Researcher: The target is a DUF4351 domain-containing protein from Pseudomonadota: MLAERVQIWVKPWIEQGLLQGRREGASLLLCTLLRRRFGDLPEWADARLNAADEAQLGHWADRVLDAPTLDAVFAAPPQGEAGA

The starting antibody Fv is: VH: QVQLTESGPGLVAPSQSLSITCTVSGFSLTTESDHWVRQPPGKGLEWLVVILPDDDPYYNSALKSRLSISKDNSKSQVFLKMNSLQTDDTAMYYCARGHDMDYWGQGTTLTVSS VL: DIELTQSPATLSVTPGDSVSLSCRASQSVRKSLHWYQQKSHESPRLLIKYASKLMSGIPSRFSGSGSGTDFTLSINSVETEDFGMYFCQQGKAFPYTFGGGTKLEIK

Modelled complex:
Amino acid sequence: MLAERVQIWVKPWIEQGLLQGRREGASLLLCTLLRRRFGDLPEWADARLNAADEAQLGHWADRVLDAPTLDAVFAAPPQGEAGA
Amino acid sequence: QVQLTESGPGLVAPSQSLSITCTVSGFSLTTESDHWVRQPPGKGLEWLVVILPDDDPYYNSALKSRLSISKDNSKSQVFLKMNSLQTDDTAMYYCARGHDMDYWGQGTTLTVSS
Amino acid sequence: DIELTQSPATLSVTPGDSVSLSCRASQSVRKSLHWYQQKSHESPRLLIKYASKLMSGIPSRFSGSGSGTDFTLSINSVETEDFGMYFCQQGKAFPYTFGGGTKLEIK
């Protein structure tokens, strides 16, 4: 009974923490890869990594290994994008 | 192969607005940012603004109230507008490619004079 | 804004001399400090990015060093084509800023 009540109250916090942890982990890994490829990141790039949701981070991660430049990693989503 | 070319009005009266265009080739504005930098005659360089590939702009805060930037990716053109021109806005205006600013145009001269 | 102070303002040398140009930032820019050359009536040309990374096509007599706030551009055995203006630029934070420049001129 008490354990069930704690589970009900704590479970939403655990789930939110896991979602935030996944986003933060993705951001950290992407930042590490970006620094290895392009060197020190400007503050605008750090700010984008810190503010992006997991979907956006995933989109940029798909590019990080192949993009020729830092700017190209942050290119607009592919919808409506000509084959650049 | 990478090329940037600035074009503008050359001479403008005080209090009027400037509109200058950067036309690019050899790269895509959907993958590279474009910066504007100016240089008054005989003086140093002042960074003005960048537009990122996703159209997000960042302005020099000292000039933000007077600047606007936009682009047309399909035409490979970036547009800079500056309002309320004064004589100390007289300068060479350059556009430059990407975070590294590794390619620059030849520049276009703006003279603000009556 | 991050201020960059270049010194000296003018450096008069004879071809064959080796020189060092200084750039000091008002706060740490880590390695995000870049060097440009500008000859008369030309656009700036990127020489070195990230303090020490020489751009393709730039002669190896150019080198850069430093981190944080103190940076140096070195030219080993200046050639006549090297005379002109040199600017440092920080790329850490907007607004990007440039130093006031060092004029390298023939003695």

Where do they meet?

Modeller: Every structure and binding outcome here is computed, not measured. Numbering is sequential along each chain; binder residues carry HC (heavy) or LC (light), and unprefixed residues are the target's. The heavy-chain loops meet helical residues around W44, R48 and D71. The light-chain loops run from the loop at D40 to E43 and W44.

Researcher: The starting design is our template. Does HC L52→Y with LC Y96→F improve binding?

Modeller: No, the prediction is a large regression. HC L52 in CDR-H2 rests against W44, while LC Y96 in CDR-L3 grazes P42 and W44. Added bulk or the lost hydroxyl could upset that fit, but the candidate has no reliable pose to show which.

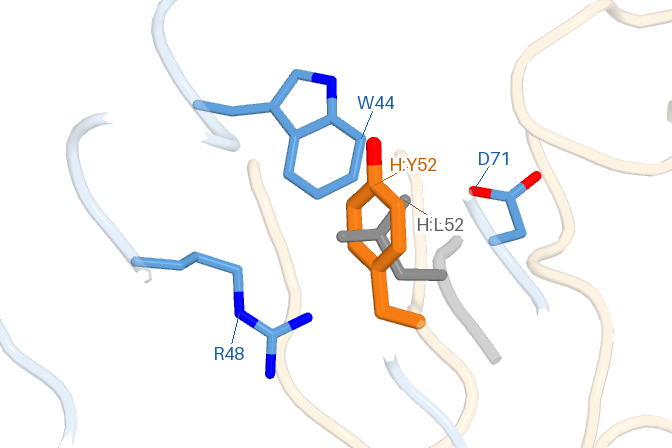
HC L52→Y is shown by W44, R48 and D71, with the old side chain gray, the new one orange and target residues blue. These views use one predicted model apiece and draw its polar contacts as dashes; the text counts only contacts that most of the models share.

Researcher: Is the binder worse after HC E32→H and LC F94→L?

Modeller: No, it is predicted to bind better and becomes the template. HC E32 in CDR-H1 hydrogen-bonds to T69 but puts a negative charge near D71; histidine only brushes both. In CDR-L3, leucine covers W44 as phenylalanine does. Relief of repulsion is a plausible reason, though neither mutation is tested alone.

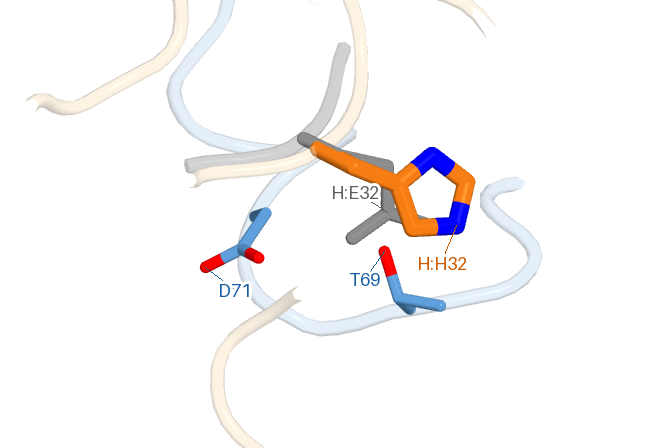
HC E32→H is shown beside T69 and D71.

Researcher: If the template acquires HC S33→N and LC K92→R, which way does binding move?

Modeller: Most likely far downward. HC S33 hydrogen-bonds to D71 through backbone and side chain, whereas asparagine holds no lasting contact. LC K92 has a backbone bond and salt bridge with E43; arginine instead bonds to the A75 backbone. The pose shifts, also breaking the HC T31 bond to A72 and the LC R30 salt bridge to D40.

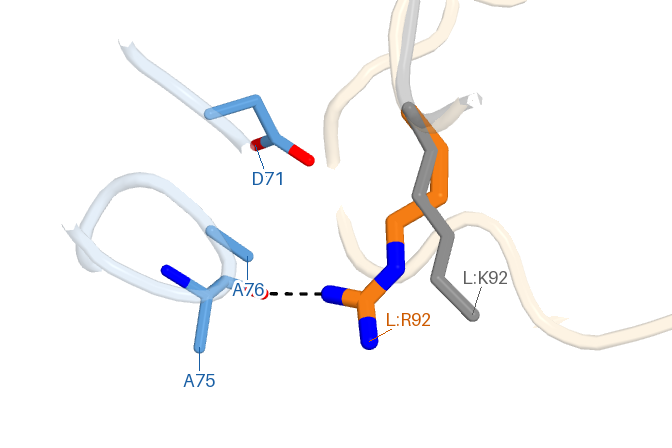
LC K92→R appears near D71, A75 and A76, with the old binder laid onto the new pose.

Researcher: Is HC T30→Y with LC Y50→N an improvement?

Modeller: No, a predicted regression. Either residue at HC 30 merely skims A75. LC Y50 in CDR-L2 lies against D40 and hydrogen-bonds to the backbone of F38 and D40. Asparagine keeps none of this, probably because it is too short.

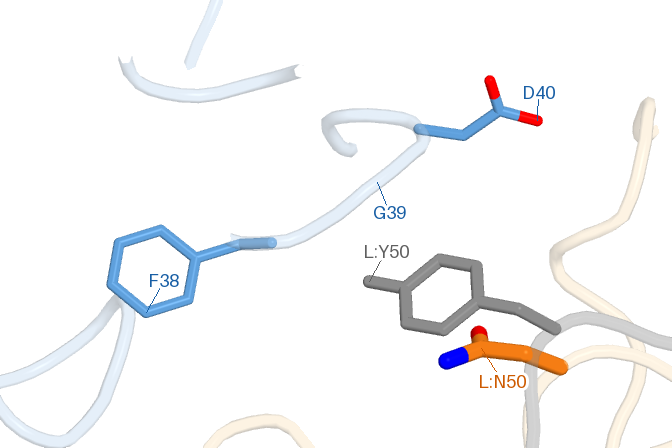
LC Y50→N is shown with F38, G39 and D40.

Researcher: Do HC L52→K and LC Y50→W make a worse binder?

Modeller: Yes, far worse in the prediction, with no trustworthy pose. Lysine puts a charge where leucine meets W44, and tryptophan lacks the hydroxyl that tyrosine offers the target's backbone. Either could contribute.

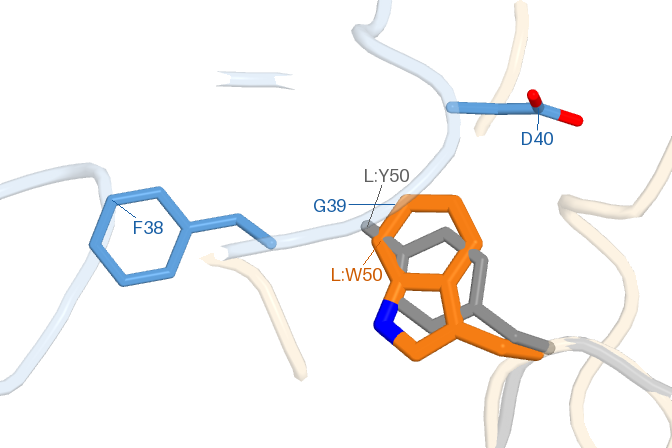
LC Y50→W appears by F38, G39 and D40, with the candidate laid onto the template's pose.

Researcher: Where would HC L52→P and LC Y50→T take binding?

Modeller: Steeply downward, most likely. The candidate cannot be placed with confidence, so its contacts are unknown. Proline may distort CDR-H2 at W44, and threonine probably cannot span the gap to the F38 and D40 backbone.

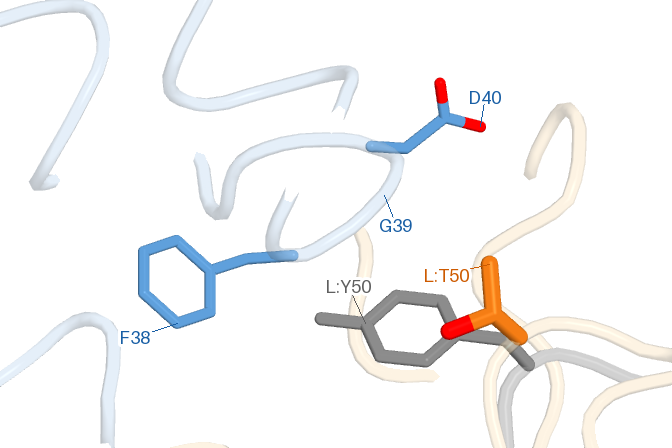
LC Y50→T is drawn with F38, G39 and D40.

Researcher: Does the candidate with HC Y58→F and LC S32→T improve on the template?

Modeller: No, modelled binding weakens. HC Y58 in CDR-H2 leans on W44, and phenylalanine extends that to A47 and R48. LC 32 in CDR-L1 grazes D40 either way. HC D56 gains packing against R48, while HC H99 loses P42. These contacts do not clearly explain the decline.

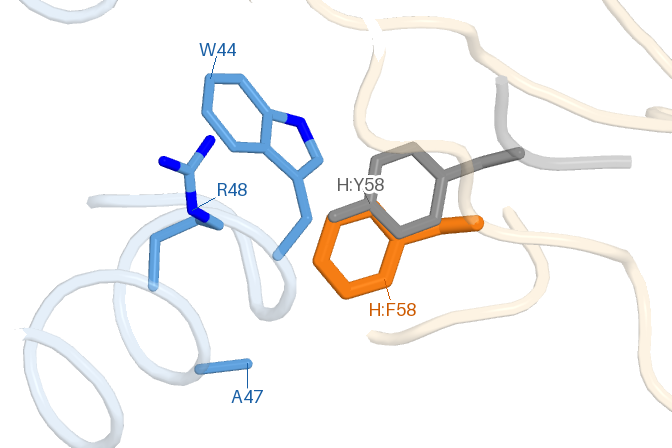
HC Y58→F is shown with W44, A47 and R48.

Researcher: Is binding poorer with HC S33→L and LC R30→F?

Modeller: Yes, it is predicted to be much poorer, and no dependable pose emerges. Leucine cannot make serine's side-chain bond to D71, nor phenylalanine arginine's salt bridge to D40. Losing partners for both acids together may be the trouble.

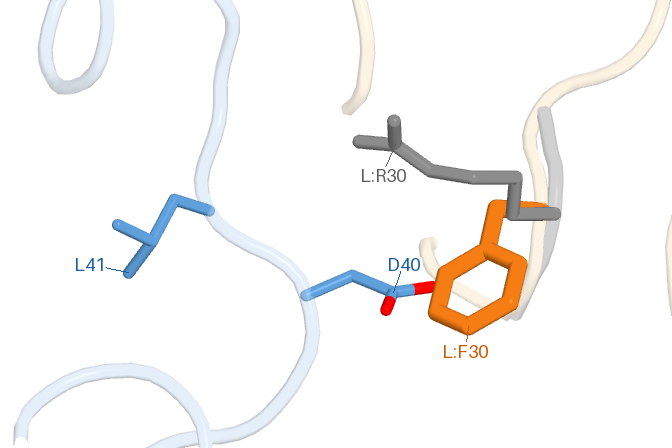
LC R30→F appears by D40 and L41, with the candidate laid onto the template's pose.

Researcher: Suppose the template takes HC Y58→D and LC Y96→V. Which way does binding go?

Modeller: Sharply downward, the model suggests. Both tyrosines engage W44 in the template, HC Y58 by packing and LC Y96 by a hydrogen bond. A short acid and a valine seem poor substitutes around an indole ring, though the pose is too uncertain to confirm it.

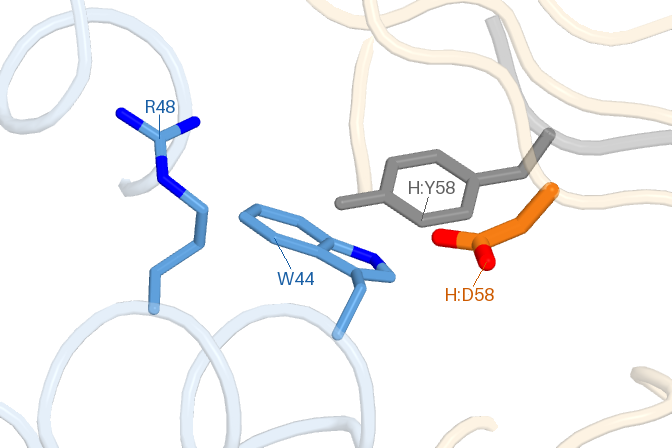
HC Y58→D is shown beside W44 and R48.

Researcher: Do HC P53→W and LC L94→N bring an improvement?

Modeller: No, a large predicted regression. HC P53 in CDR-H2 sits against D71 and A75, and tryptophan adds W44 and F74. However, LC 94 gives up W44 for a glancing contact with E43. The backbone bonds from HC T31 to A72 and LC K92 to E43 vanish, as does HC D54's contact with A76. The extra packing apparently cannot repay those losses.

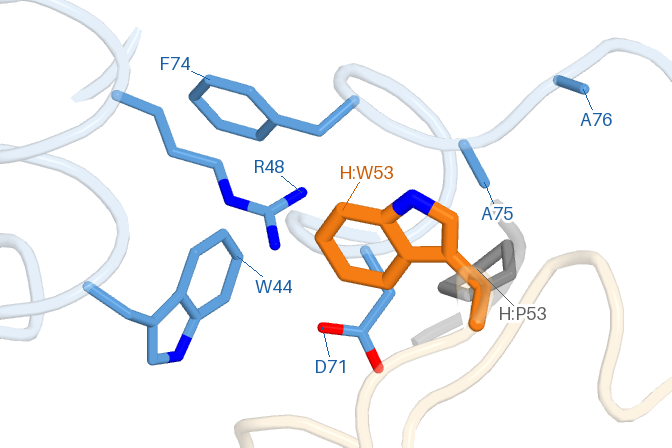
HC P53→W is shown among W44, R48, D71, F74, A75 and A76.

Researcher: Is a candidate with HC H32→Y and LC Y50→W worse than the template?

Modeller: Yes, it is expected to bind worse. Tyrosine at HC 32 settles against T69, which histidine only brushes. Tryptophan at LC 50 covers F38 and G39 but loses the hydrogen bonds to the target's backbone, and LC R30 nears the similarly charged R35. Both effects could outweigh the new packing.

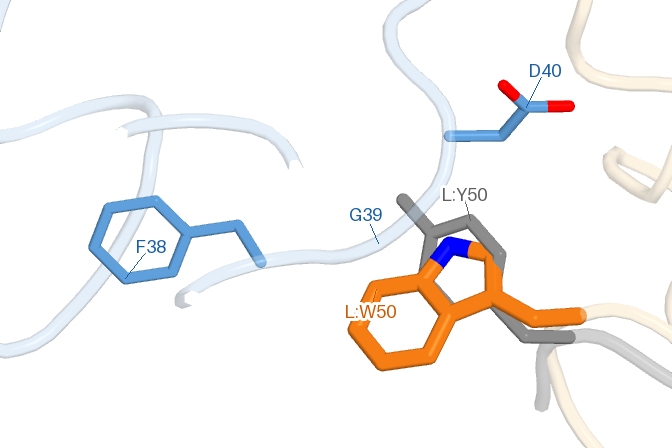
LC Y50→W is shown beside F38, G39 and D40.

Researcher: In which direction would LC G91→N and LC A93→S move binding?

Modeller: Upward, most likely, and this becomes the template. Both sit in CDR-L3. LC 91 skims P42 before and after, while serine at LC 93 turns alanine's faint contact with E43 into a hydrogen bond. A hydroxyl suits that carboxylate and may explain the gain despite LC R30 approaching R35, but the two mutations are not separated.

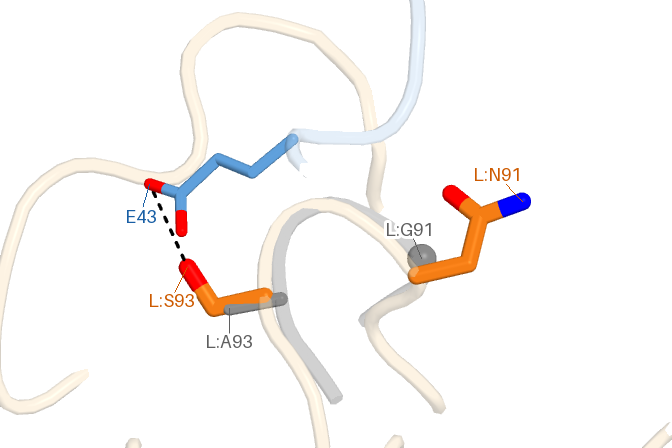
LC A93→S and LC G91→N are shown with E43.

Researcher: Does HC L52→K with LC K92→N improve binding?

Modeller: No, computed binding falls a long way, and the pose is different. HC 52 leaves W44 for F38 and the P68 backbone, with its new charge close to R37. LC 92 loses its backbone bond to E43 and just grazes D71. Every replacement of HC L52 so far fares badly, suggesting leucine suits W44, although each comes with another mutation.

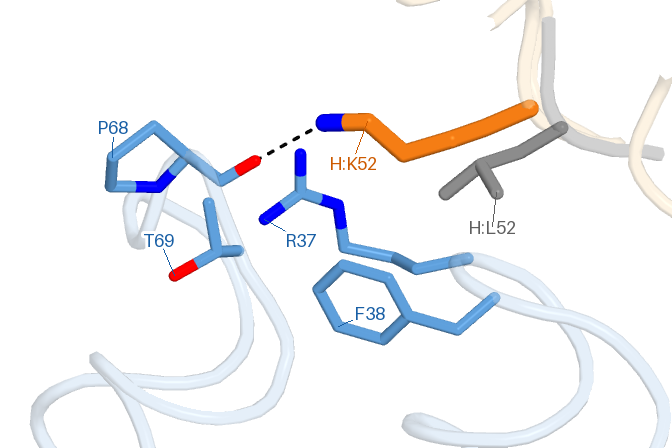
HC L52→K appears near R37, F38, P68 and T69, with the old binder laid onto the new pose.

Researcher: Is the binder worse after LC Y50→F and LC Y96→T?

Modeller: Yes, much worse by prediction. Phenylalanine still lies along G39 and D40 and adds F38, but cannot hydrogen-bond to the D40 backbone. Threonine loses LC Y96's bond to W44 and finds no stable partner. I infer that the hydroxyl of one or both tyrosines matters.

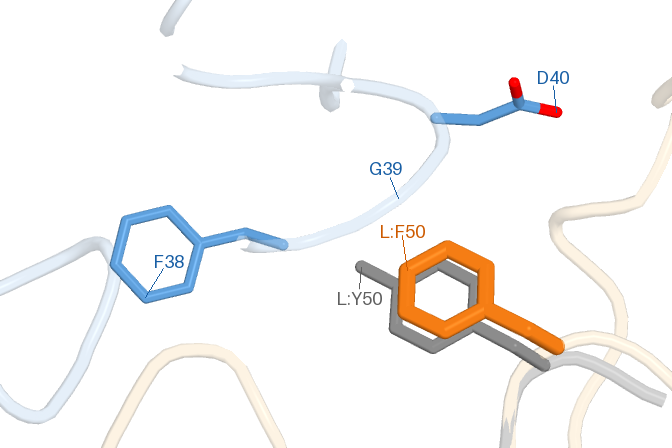
LC Y50→F is drawn beside F38, G39 and D40.

Researcher: If the template gains LC K31→R and LC K92→F, where does binding go?

Modeller: Downward, according to the model. Both positions keep their backbone bonds, LC 31 to D40 and LC 92 to E43, and phenylalanine adds packing against E43. Yet D40 loses its salt bridge with LC R30 and its bond with LC Y50, so the cost may be indirect.

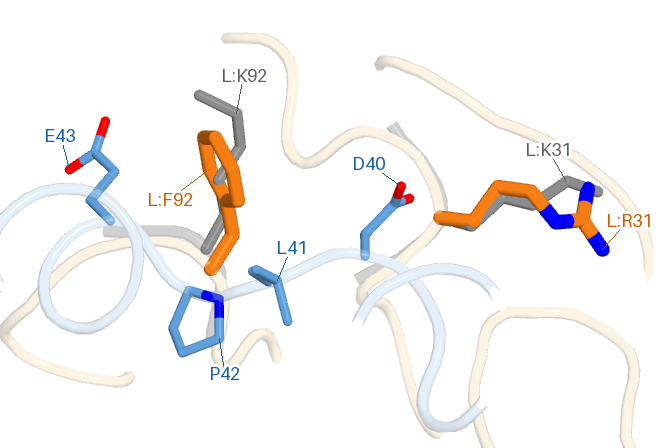
LC K92→F and LC K31→R are shown with D40, L41, P42 and E43.

Researcher: Is LC S32→L with LC S93→F an improvement?

Modeller: No, a regression is predicted. Leucine fits against D40, L41 and P42, where serine hardly reaches D40, and LC K92 gains a bond to the L41 backbone and a salt bridge with D46. But LC 93 trades its hydrogen bond to E43 for packing, and LC Y50 loses its bond to D40. The lost bonds may be worth more than the gains.

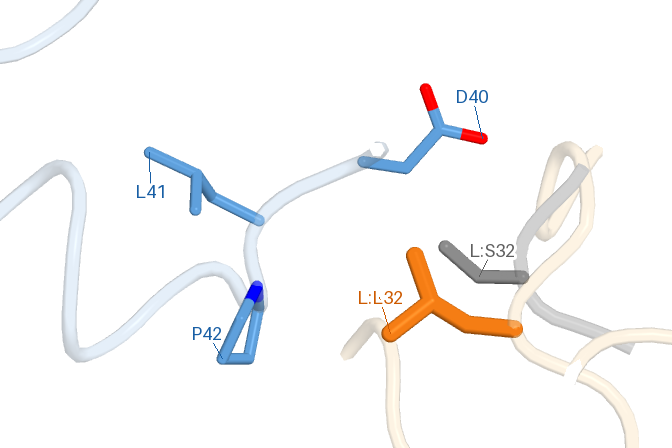
LC S32→L is shown beside D40, L41 and P42.

Researcher: Do HC T31→D and HC S33→F leave the binder worse off?

Modeller: No, it is predicted to bind better and becomes the template. Phenylalanine gives up serine's side-chain bond to D71, keeps the backbone one, and nestles against W44, D71 and F74. HC 31 swaps its backbone bond with A72 for contact with A75, while HC T30 gains a backbone bond to A76. HC P53 moves from D71 to F74, LC K92 rests against E43, and LC R30 draws away from R35 and stops packing against D40. Filling an aromatic patch plausibly helps, though the credit belongs to the pair.

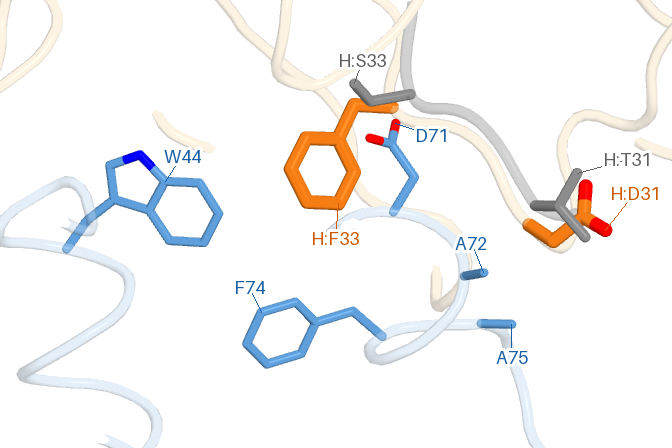
HC S33→F and HC T31→D are shown with W44, D71, A72, F74 and A75.

Researcher: Which design is best overall?

Modeller: That last template, predicted to bind far better than the start. It carries HC T31→D, HC E32→H, HC S33→F, LC G91→N, LC A93→S and LC F94→L: VH: QVQLTESGPGLVAPSQSLSITCTVSGFSLTDHFDHWVRQPPGKGLEWLVVILPDDDPYYNSALKSRLSISKDNSKSQVFLKMNSLQTDDTAMYYCARGHDMDYWGQGTTLTVSS VL: DIELTQSPATLSVTPGDSVSLSCRASQSVRKSLHWYQQKSHESPRLLIKYASKLMSGIPSRFSGSGSGTDFTLSINSVETEDFGMYFCQQNKSLPYTFGGGTKLEIK

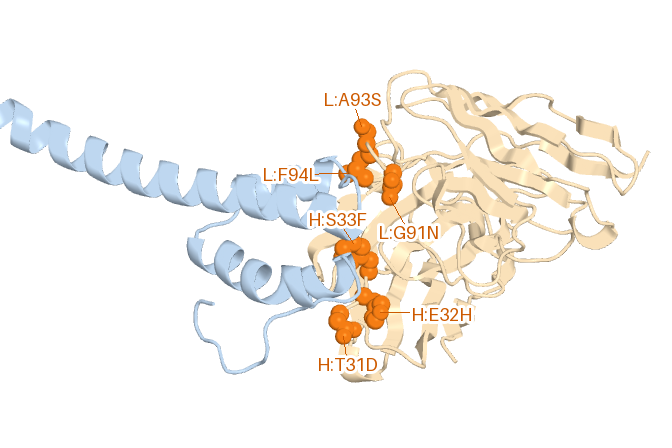
The final complex shows the target in pale blue and the binder in pale orange, with side chains that differ from the start as orange spheres.

Researcher: What does this target want from a binder?

Modeller: The predictions favor surrounding W44 with hydrophobic side chains at HC F33, HC L52, HC Y58 and LC L94, plus a hydrogen bond from LC Y96. They favor complementary charges nearby: HC D54 and HC D56 for R48, LC R30 for D40, and LC K92 for E43. Hydroxyls suit LC Y50, facing the F38 and D40 backbone, and LC S93, facing E43, while HC F33 and HC H99 hold D71 through backbone bonds.

Because the mutations come in pairs, single-position lessons remain inferences. The predictions argue against an acid at HC 32, a charge at HC 52 or HC 58, replacing LC Y50 or LC Y96, and adding bulk at the expense of the hydrogen bonds to D40 and E43.